Side-chain substitutions in an antibody Fv modeled against a SPOR domain

The target was a SPOR domain-containing protein from Comamonas aquatica, possibly one domain of a longer chain: MPGKFYLNAGVYAQAANVDKAVQQLQGAKLNALRQAVSSSKGDLTRLRIGPFDTRQQAEQAAAKAKQLRIDASVFQHPRG

The starting binder was an antibody Fv: VH: EVQLVQSGAEVKKPGESLRISCKGSGYTFTDYFIEWVRQMPGKGLEWMGDINPAKSRTNYSPSFQGHVTISADKSISTAYLQWSSLKASDTAMYYCARSLANVPGVMEYWGQGTLVTVSS VL: DIVMTQTPLSLPVTPGEPASISCKSSQSLLSDYTGTDVLTWYLQKPGQSPQLLIYWASNRASGVPDRFSGSGSGTDFTLKISRVEAEDVGVYYCQNADLDEPTFGQGTKLEIK

Structure prediction before any mutation:
């Protein structure tokens, strides 16, 4: 969603591993978003968390994800 | 504890074959990409390629395509780097590294390195 | 192919003082795959394997002291050490951690003067 904040939780090589990550995030009431990505490393699954209305909300969510050992980085979806 | 233990140093002659190994422990081997990095004497780091051990899928730097073979045996949690015919210019330190689970190409844990010396 | 240029190539520092290393890329490192900058920093201490310091431009890896910080976006990135310790000597590498063609900078040697 343009203008909203998201967490980049990276790309996973294994569907089962992204499924585990999504289950953990859902258990922490974080909205997990996945999308297929094709690359030279093969087919991967991109994982994002959001949307959030503010950067502060996204940062608080990143701290919760880190407690689950899921590193995540805040970014704002371009308005364009 | 995550560890990557590489095979010992090698001294070879040009034209000989070689396979070096990288054994992972302390984690689920098939969950992570393994990267190979060359460091020529006194030089910087060069990415050679990677493997997804779960699928035996490899990707190579154009500079190394056709010159080396990357493989893995997931039953023993081991990745390999192999030459069918070594050149003197292959003299270097070779590192394996395990990527982050969700950031392939970012190398979180590194092996101790395998020094390969190729001299005539 | 994206060229990574580090400055300076040699960085003599007095212990306790700050240090700053620049990494510039020939093209934007904002990943089409993730929407984040894929700039990574490693340290190779003398006689050792490289170790991960920072990824996604500013995200410290596990166990990395908070005196290390990364910043920047697009094509211009900086690694800062707020207070250099003797154990920080070695060669620092930036990396474009692109999924398709990762590349390294040439390295910056940090040494005690």
């Amino acid at each position: 969603m343009p203008g909203k904040f998201y967490l980049n939780a990276g790309v996973y090589a294994q569907a089962a591993n992204v499924d585990k990550a999504v289950q953990q995030l859902q258990g922490a009431k974080l909205n997990a978003l996945r999308q297929a990505v094709s690359s030279s490393k093969g087919d991967l699954t991109r994982l994002r968390i959001g949307p959030f209305d503010t950067r502060q909300q996204a940062e608080q969510a990143a701290a919760k994800a880190k407690q689950l050992r899921i590193d995540a980085s805040v970014f704002q979806h371009p308005r364009g | 504890e995550v560890q990557l233990v590489q095979s010992g140093a090698e001294v070879k002659k040009p034209g000989e074959s070689l396979r070096i190994s990288c054994k992972g422990s302390g984690y689920t081997f098939t969950d992570y990409f393994i990267e190979w990095v060359r460091q020529m004497p006194g030089k910087g780091l060069e990415w050679m390629g990677d493997i997804n051990p779960a699928k035996s899928r490899t990707n190579y730097s154009p500079s190394f395509q056709g010159h080396v073979t990357i493989s893995a045996d997931k039953s023993i949690s081991t990745a390999y780097l192999q030459w069918s015919s070594l050149k003197a210019s292959d003299t270097a330190m070779y590192y394996c590294a395990r990527s982050l689970a969700n950031v392939p190409g970012v190398m979180e844990y590194w092996g101790q390195g395998t020094l390969v010396t190729v001299s005539s | 192919d994206i060229v990574m240029t580090q400055t300076p190539l040699s960085l003599p520092v007095t212990p306790g003082e700050p240090a700053s290393i620049s990494c510039k890329s020939s093209q934007s490192l904002l990943s089409d795959y993730t929407g984040t900058d894929v700039l990574t920093w490693y340290l190779q201490k003398p006689g050792q394997s490289p170790q991960l310091l920072i990824y996604w431009a500013s995200n410290r890896a596990s166990g990395v002291p908070d005196r290390f910080s990364g910043s920047g976006s697009g094509t211009d990135f900086t690694l800062k050490i707020s207070r250099v310790e003797a154990e920080d000597v070695g060669v620092y590498y930036c990396q474009n951690a692109d999924l398709d063609e990762p590349t390294f900078g040439q390295g910056t040697k940090l040494e005690i003067k």

The site comprised target strand residues Asn8 to Tyr12 and the following residues up to Asn17, the hairpin from Val37 to Arg48 with Lys41 in its loop, and the stretch from Asp71 to Phe75. Residues are numbered sequentially along each chain, and every binder residue is labeled heavy-chain or light-chain. All structures were computed, so every effect on binding is a prediction, not a measurement. Each variant was built on and compared with the baseline, the best design up to that point.

1. Serine in place of heavy-chain Gly105, in CDR-H3, was predicted to be advantageous. The glycine had only grazed target Lys41, whereas the serine hydrogen-bonded to it. That lysine already formed salt bridges with heavy-chain Glu35 and Asp50, and a small hydroxyl side chain probably completed its polar surroundings without crowding them. This variant became the baseline.

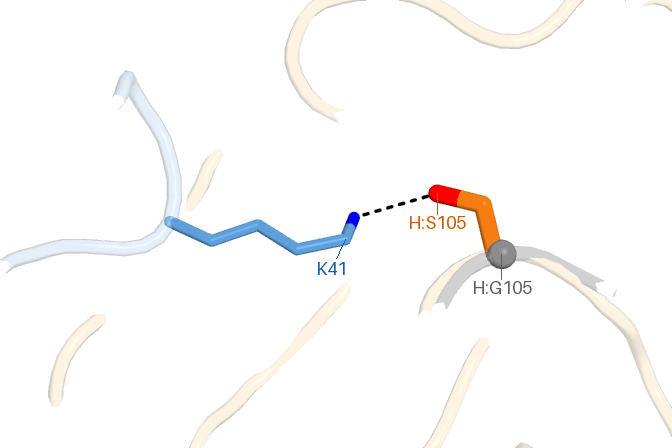
Serine in place of heavy-chain Gly105, with the old residue in gray, the new side chain in orange and target Lys41 in blue. Only one of the repeated predictions is pictured each time, with dashes for its possible hydrogen bonds; the discussion ignores those that don't recur across predictions.

2. Leucine in place of heavy-chain Pro104, glycine in place of heavy-chain Ser105, glycine in place of light-chain Thr36 and isoleucine in place of light-chain Leu99 together lowered predicted affinity. The glycines gave up hydrogen bonds to target Lys41 and Asn8, respectively. The new leucine lay against target Ala13 and Leu44 instead of Val11 and Lys41, while the isoleucine kept its predecessor's contacts. Heavy-chain Glu35 also lost its salt bridge. Despite some new contacts elsewhere, the loss of polar partners for Lys41 plausibly contributed, although no substitution could be singled out. The set was discarded.

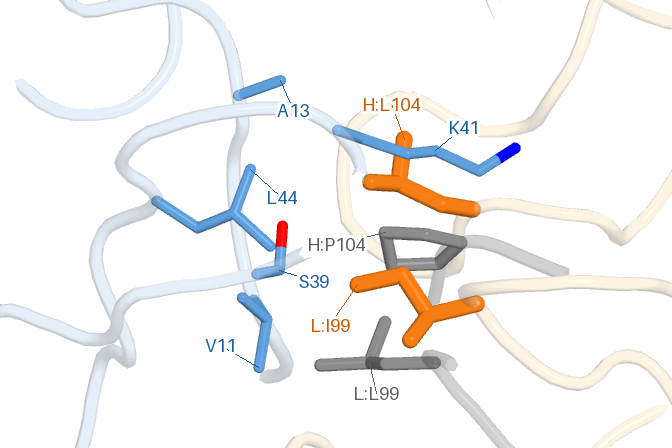
Isoleucine in place of light-chain Leu99 and leucine in place of heavy-chain Pro104, with target Val11, Lys41 and Leu44.

3. With serine in place of light-chain Trp56, in CDR-L2, the Fv was predicted to bind more weakly. The indole had covered target Asn8, Gly10 and Asp71 to Ser73, but the serine made no lasting contact. A broad, flat ring presumably suited this surface of mostly small residues, and minor gains in CDR-L1 did not compensate. Tryptophan was retained.

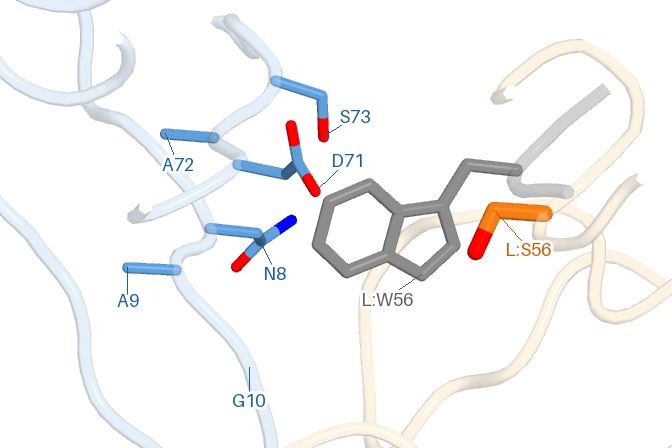
Serine in place of light-chain Trp56, with target Asn8 to Gly10 and Asp71 to Ser73.

4. Serine in place of light-chain Asp32, in CDR-L1, was predicted to be harmless. Both residues were only marginally in contact with target Arg46, so the aspartate apparently had no useful salt bridge to lose. The baseline was unchanged.

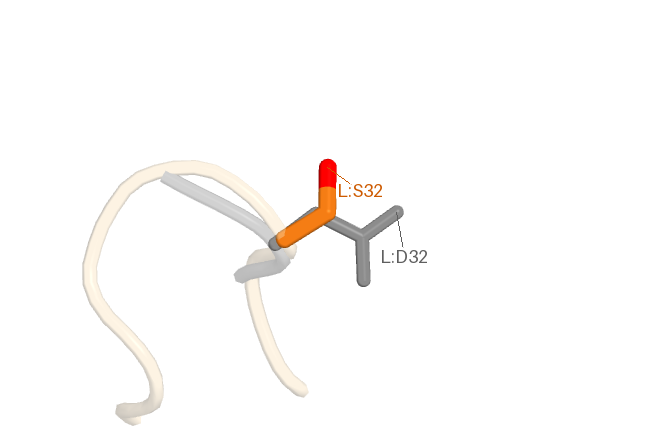
Serine in place of light-chain Asp32, with no target residue near enough to be drawn.

5. For asparagine in place of light-chain Gly35, also in CDR-L1, the predicted effect was positive. Glycine had scarcely reached target Arg48 and Phe75, while asparagine hydrogen-bonded to the first and rested against the second. An amide can both accept a hydrogen bond and lie against a ring. These gains evidently outweighed the loss of a backbone hydrogen bond from light-chain Thr34 to Arg48 and of some packing around target Asn8. The substitution was carried forward.

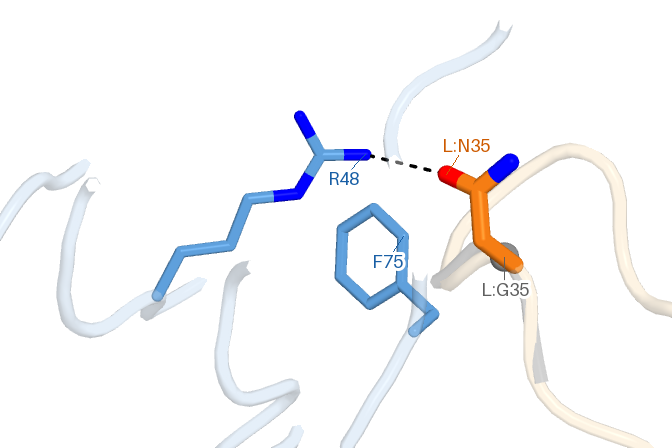
Asparagine in place of light-chain Gly35, with target Arg48 and Phe75.

6. Leucine in place of heavy-chain Phe33, isoleucine in place of heavy-chain Arg57, arginine in place of light-chain Tyr33 and phenylalanine in place of light-chain Asp100 were jointly predicted to be severely damaging. The complex could not be modeled reliably, leaving only the old contacts to interpret. All four original residues had engaged the target hairpin: Phe33 at Lys41 and Leu44, Arg57 at Lys41 and Gly42, Tyr33 at Val37, Ser39 and Arg46, and Asp100 through hydrogen bonds to Ser40. Disturbing it from several sides at once may have been too much, and none of the substitutions was kept.

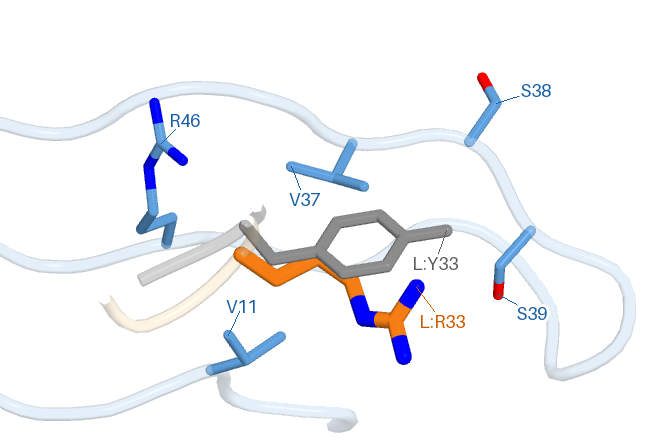
Arginine in place of light-chain Tyr33, with target Val11, Val37 to Ser39 and Arg46.

7. Lysine in place of heavy-chain Arg57, in CDR-H2, was predicted to be tolerated. It lay against target Lys41 and Gly42 just as arginine had, suggesting that the guanidinium group was dispensable when a long, basic side chain remained. Arginine stayed in the baseline.

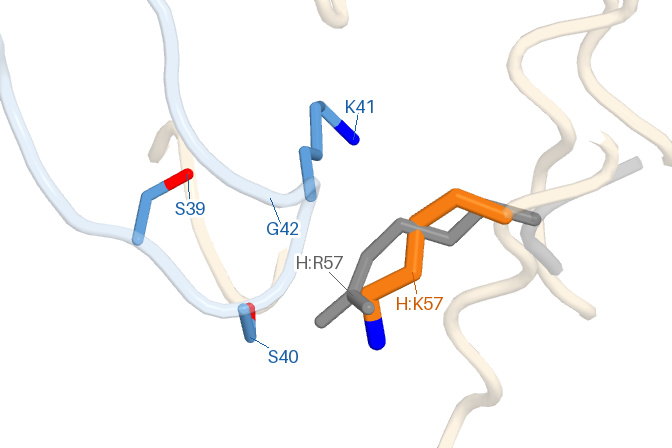
Lysine in place of heavy-chain Arg57, with target Ser39 to Gly42.

8. Asparagine in place of heavy-chain Asp31, in CDR-H1, left predicted affinity about the same. The aspartate had skimmed target Gln14 and Asn17, whereas the asparagine packed against Asn17 and hydrogen-bonded to it. A new bond at the edge of a site may only replace one to water, which could explain the lack of benefit. The variant was not adopted.

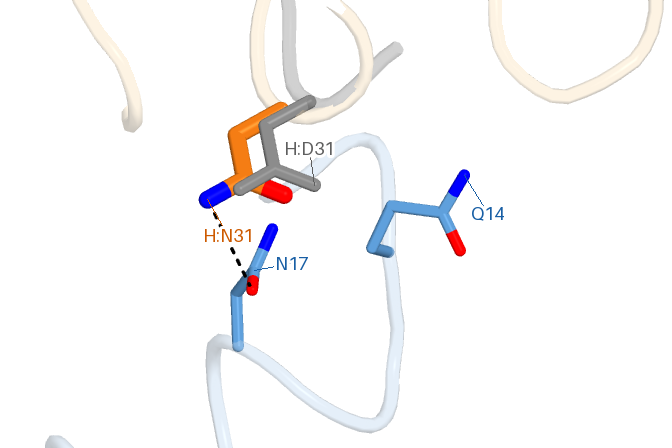
Asparagine in place of heavy-chain Asp31, with target Gln14 and Asn17.

9. The combination of asparagine in place of heavy-chain Asp31, aspartate in place of heavy-chain Asn52, alanine in place of heavy-chain Val103 and isoleucine in place of light-chain Asn59 was predicted to bind more tightly. Asp52 and Ile59 turned glancing contacts into a hydrogen bond to target Gln14 and packing against target Asp71, respectively. Asn31 made a backbone hydrogen bond with target Asn17, while Ala103, like the valine, hardly met target Val11. Heavy-chain Ala101 also gained packing against target Tyr12, and light-chain Leu99 against Val11. Since Asn31 had been neutral alone, the benefit probably required at least one of the other substitutions, but which was unresolved. All four entered the baseline.

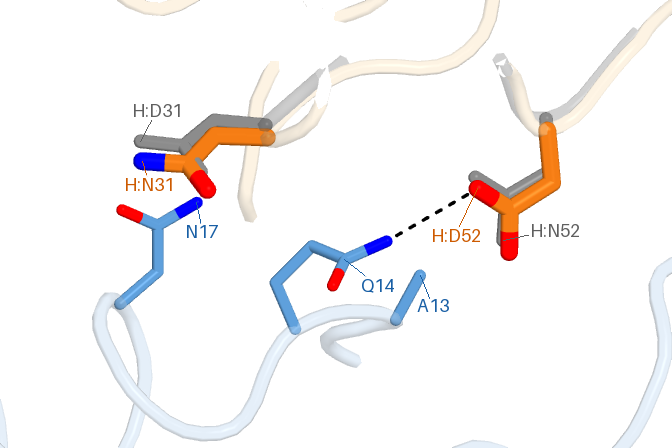
Asparagine in place of heavy-chain Asp31 and aspartate in place of heavy-chain Asn52, with target Ala13, Gln14 and Asn17.

10. Serine in place of heavy-chain Asn102, in CDR-H3, had a neutral predicted effect. The hydrogen bond to the backbone of target Ala9 disappeared, but the backbone-to-backbone bond with target Val11 and the packing against Tyr12 persisted. The position thus seemed to depend little on its amide. The baseline stood.

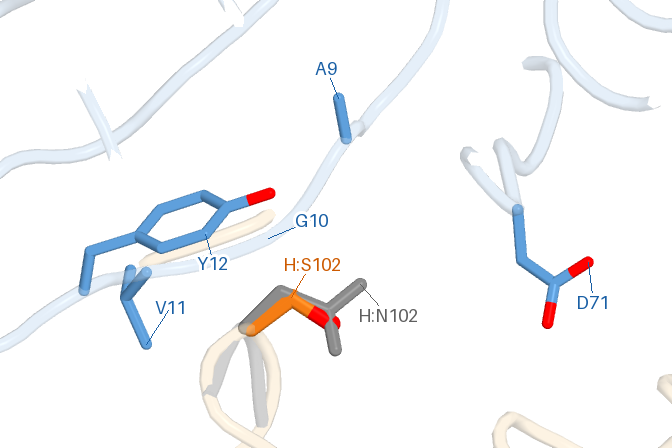
Serine in place of heavy-chain Asn102, with target Ala9 to Tyr12 and Asp71.

11. Glutamine in place of heavy-chain Asn31, leucine in place of heavy-chain Asn59, tyrosine in place of heavy-chain Pro104 and arginine in place of light-chain Tyr55 were collectively predicted to be harmful. Gln31 kept the bond to target Asn17 and reached Ala16, Leu59 shifted contact from target Ser40 to Lys41, and Arg55 exchanged a hydrogen bond and packing at target Asp71 for a salt bridge. Tyr104 touched Val11 but no longer Lys41. As in variant 2, heavy-chain Glu35 lost its salt bridge, hinting that larger residues at position 104 disturbed the lysine's pocket, though neither variant isolated this. The set was rejected.

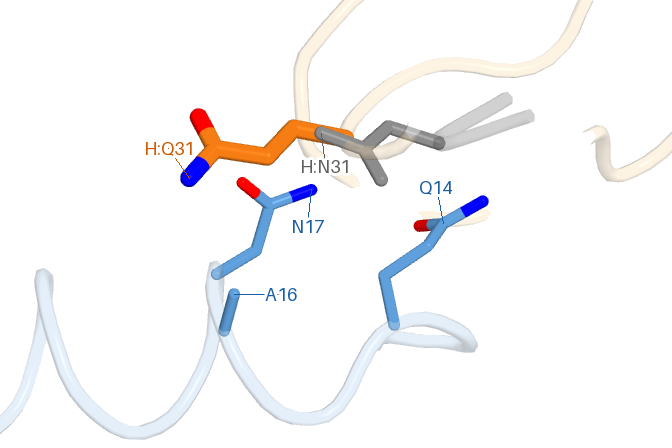
Glutamine in place of heavy-chain Asn31, with target Gln14, Ala16 and Asn17.

12. Glutamate in place of heavy-chain Ala103 was predicted to make little difference. Like alanine and valine before it, it only brushed target Val11, consistent with a side chain lying largely outside the interface. A few contacts elsewhere lapsed without evident cost. Alanine was kept.

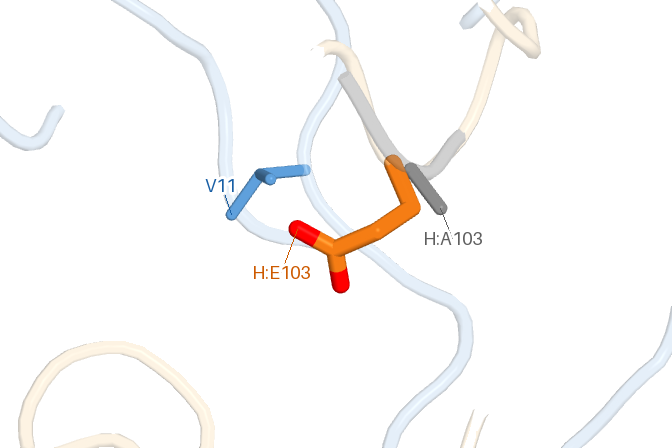
Glutamate in place of heavy-chain Ala103, with target Val11.

13. Tyrosine in place of heavy-chain Asn102 was predicted to be tolerated. It preserved the contacts with target Val11 and Tyr12 but not the bond to Ala9, and heavy-chain Ala101 lost its packing against Tyr12. There appeared to be room for a ring but nothing for it to gain, and it was not carried forward.

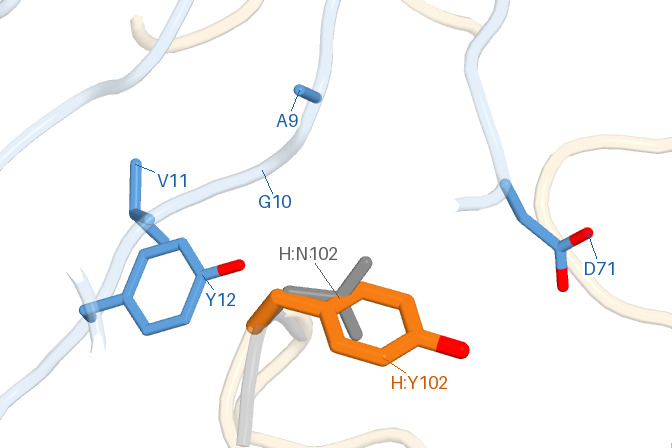
Tyrosine in place of heavy-chain Asn102, with target Ala9 to Tyr12 and Asp71.

14. With glutamine in place of heavy-chain Asn102, predicted affinity was essentially unchanged. The longer amide kept all the earlier contacts, added a hydrogen bond to the backbone of target Asp71 and packed against Ile70 and Asp71. These additions did not explain the flat result, and asparagine remained.

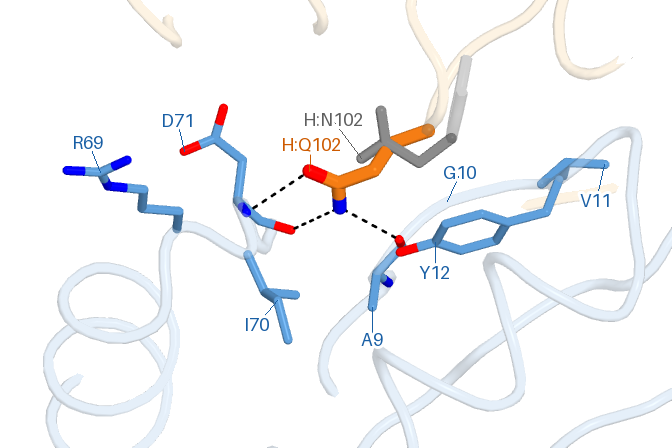
Glutamine in place of heavy-chain Asn102, with target Ala9 to Tyr12 and Arg69 to Asp71.

15. Aspartate in place of heavy-chain Asn102 was predicted to be harmless. A carboxylate cannot donate a hydrogen bond, and the one to target Ala9 was lost, while the Val11 and Tyr12 contacts survived. Small, aromatic, amide and acidic residues had all fared alike, suggesting that these shared contacts were what mattered. The baseline was retained.

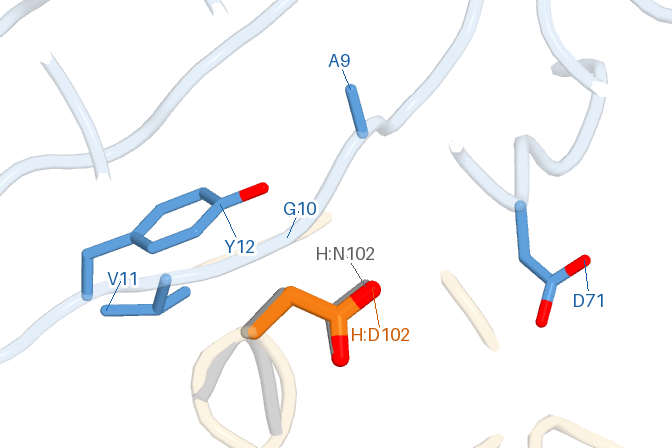
Aspartate in place of heavy-chain Asn102, with target Ala9 to Tyr12 and Asp71.

16. For arginine in place of heavy-chain Ser105, the predicted effect was negative. The hydrogen bond to target Lys41 gave way to a positive charge close beside it. Heavy-chain Phe33 and Asp50 and light-chain Tyr33 also lost packing against the hairpin. Repulsion and bulk probably both contributed, and serine was kept.

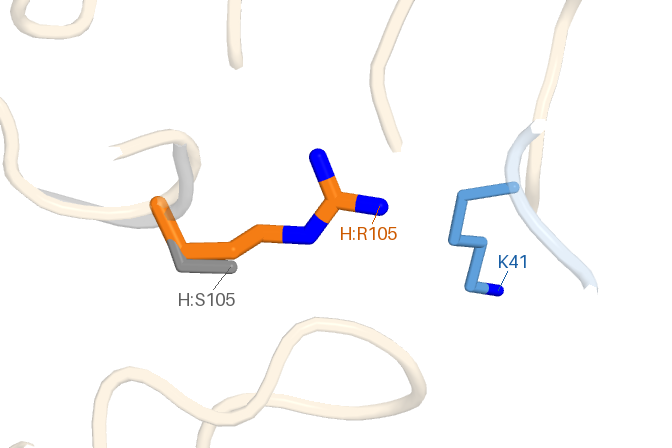
Arginine in place of heavy-chain Ser105, with target Lys41.

Variant 9 was the best design overall, with a confidently modeled interface and a large predicted improvement over the start. It carried heavy-chain Asn31, Asp52, Ala103 and Ser105 and light-chain Asn35 and Ile59: VH: EVQLVQSGAEVKKPGESLRISCKGSGYTFTNYFIEWVRQMPGKGLEWMGDIDPAKSRTNYSPSFQGHVTISADKSISTAYLQWSSLKASDTAMYYCARSLANAPSVMEYWGQGTLVTVSS VL: DIVMTQTPLSLPVTPGEPASISCKSSQSLLSDYTNTDVLTWYLQKPGQSPQLLIYWASIRASGVPDRFSGSGSGTDFTLKISRVEAEDVGVYYCQNADLDEPTFGQGTKLEIK

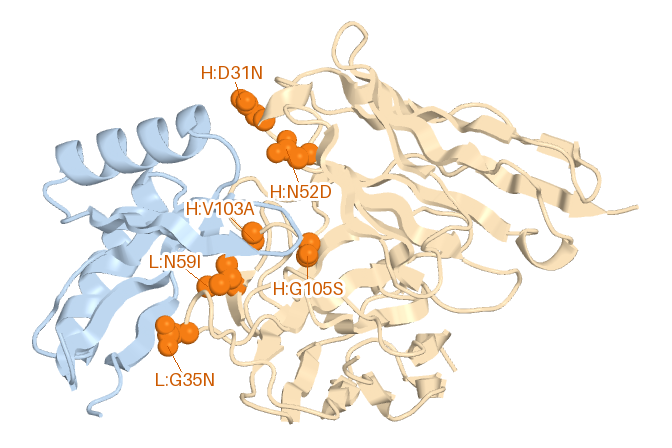
The final complex, with the target in pale blue, the binder in pale orange and side chains differing from the start as orange spheres.

The predictions favored a binder that enclosed target Lys41, with acids at heavy-chain 35 and 50, a small hydroxyl at heavy-chain 105, and packing from heavy-chain Phe33 and Pro104. They also favored a large aromatic at light-chain 56, over target Gly10 and Ala72, and an amide at light-chain 35, between target Arg48 and Phe75. With less certainty, they supported keeping light-chain Tyr33 and Asp100 on the hairpin, an acid at heavy-chain 52 facing target Gln14, and a hydrophobic residue at light-chain 59. Heavy-chain 102 accepted every side chain tried while its backbone stayed paired with target Val11, and heavy-chain 103 and light-chain 32 also appeared permissive. The models argued against a positive charge at heavy-chain 105, a small residue at light-chain 56, replacing several hairpin contacts at once and, more tentatively, added bulk at heavy-chain 104.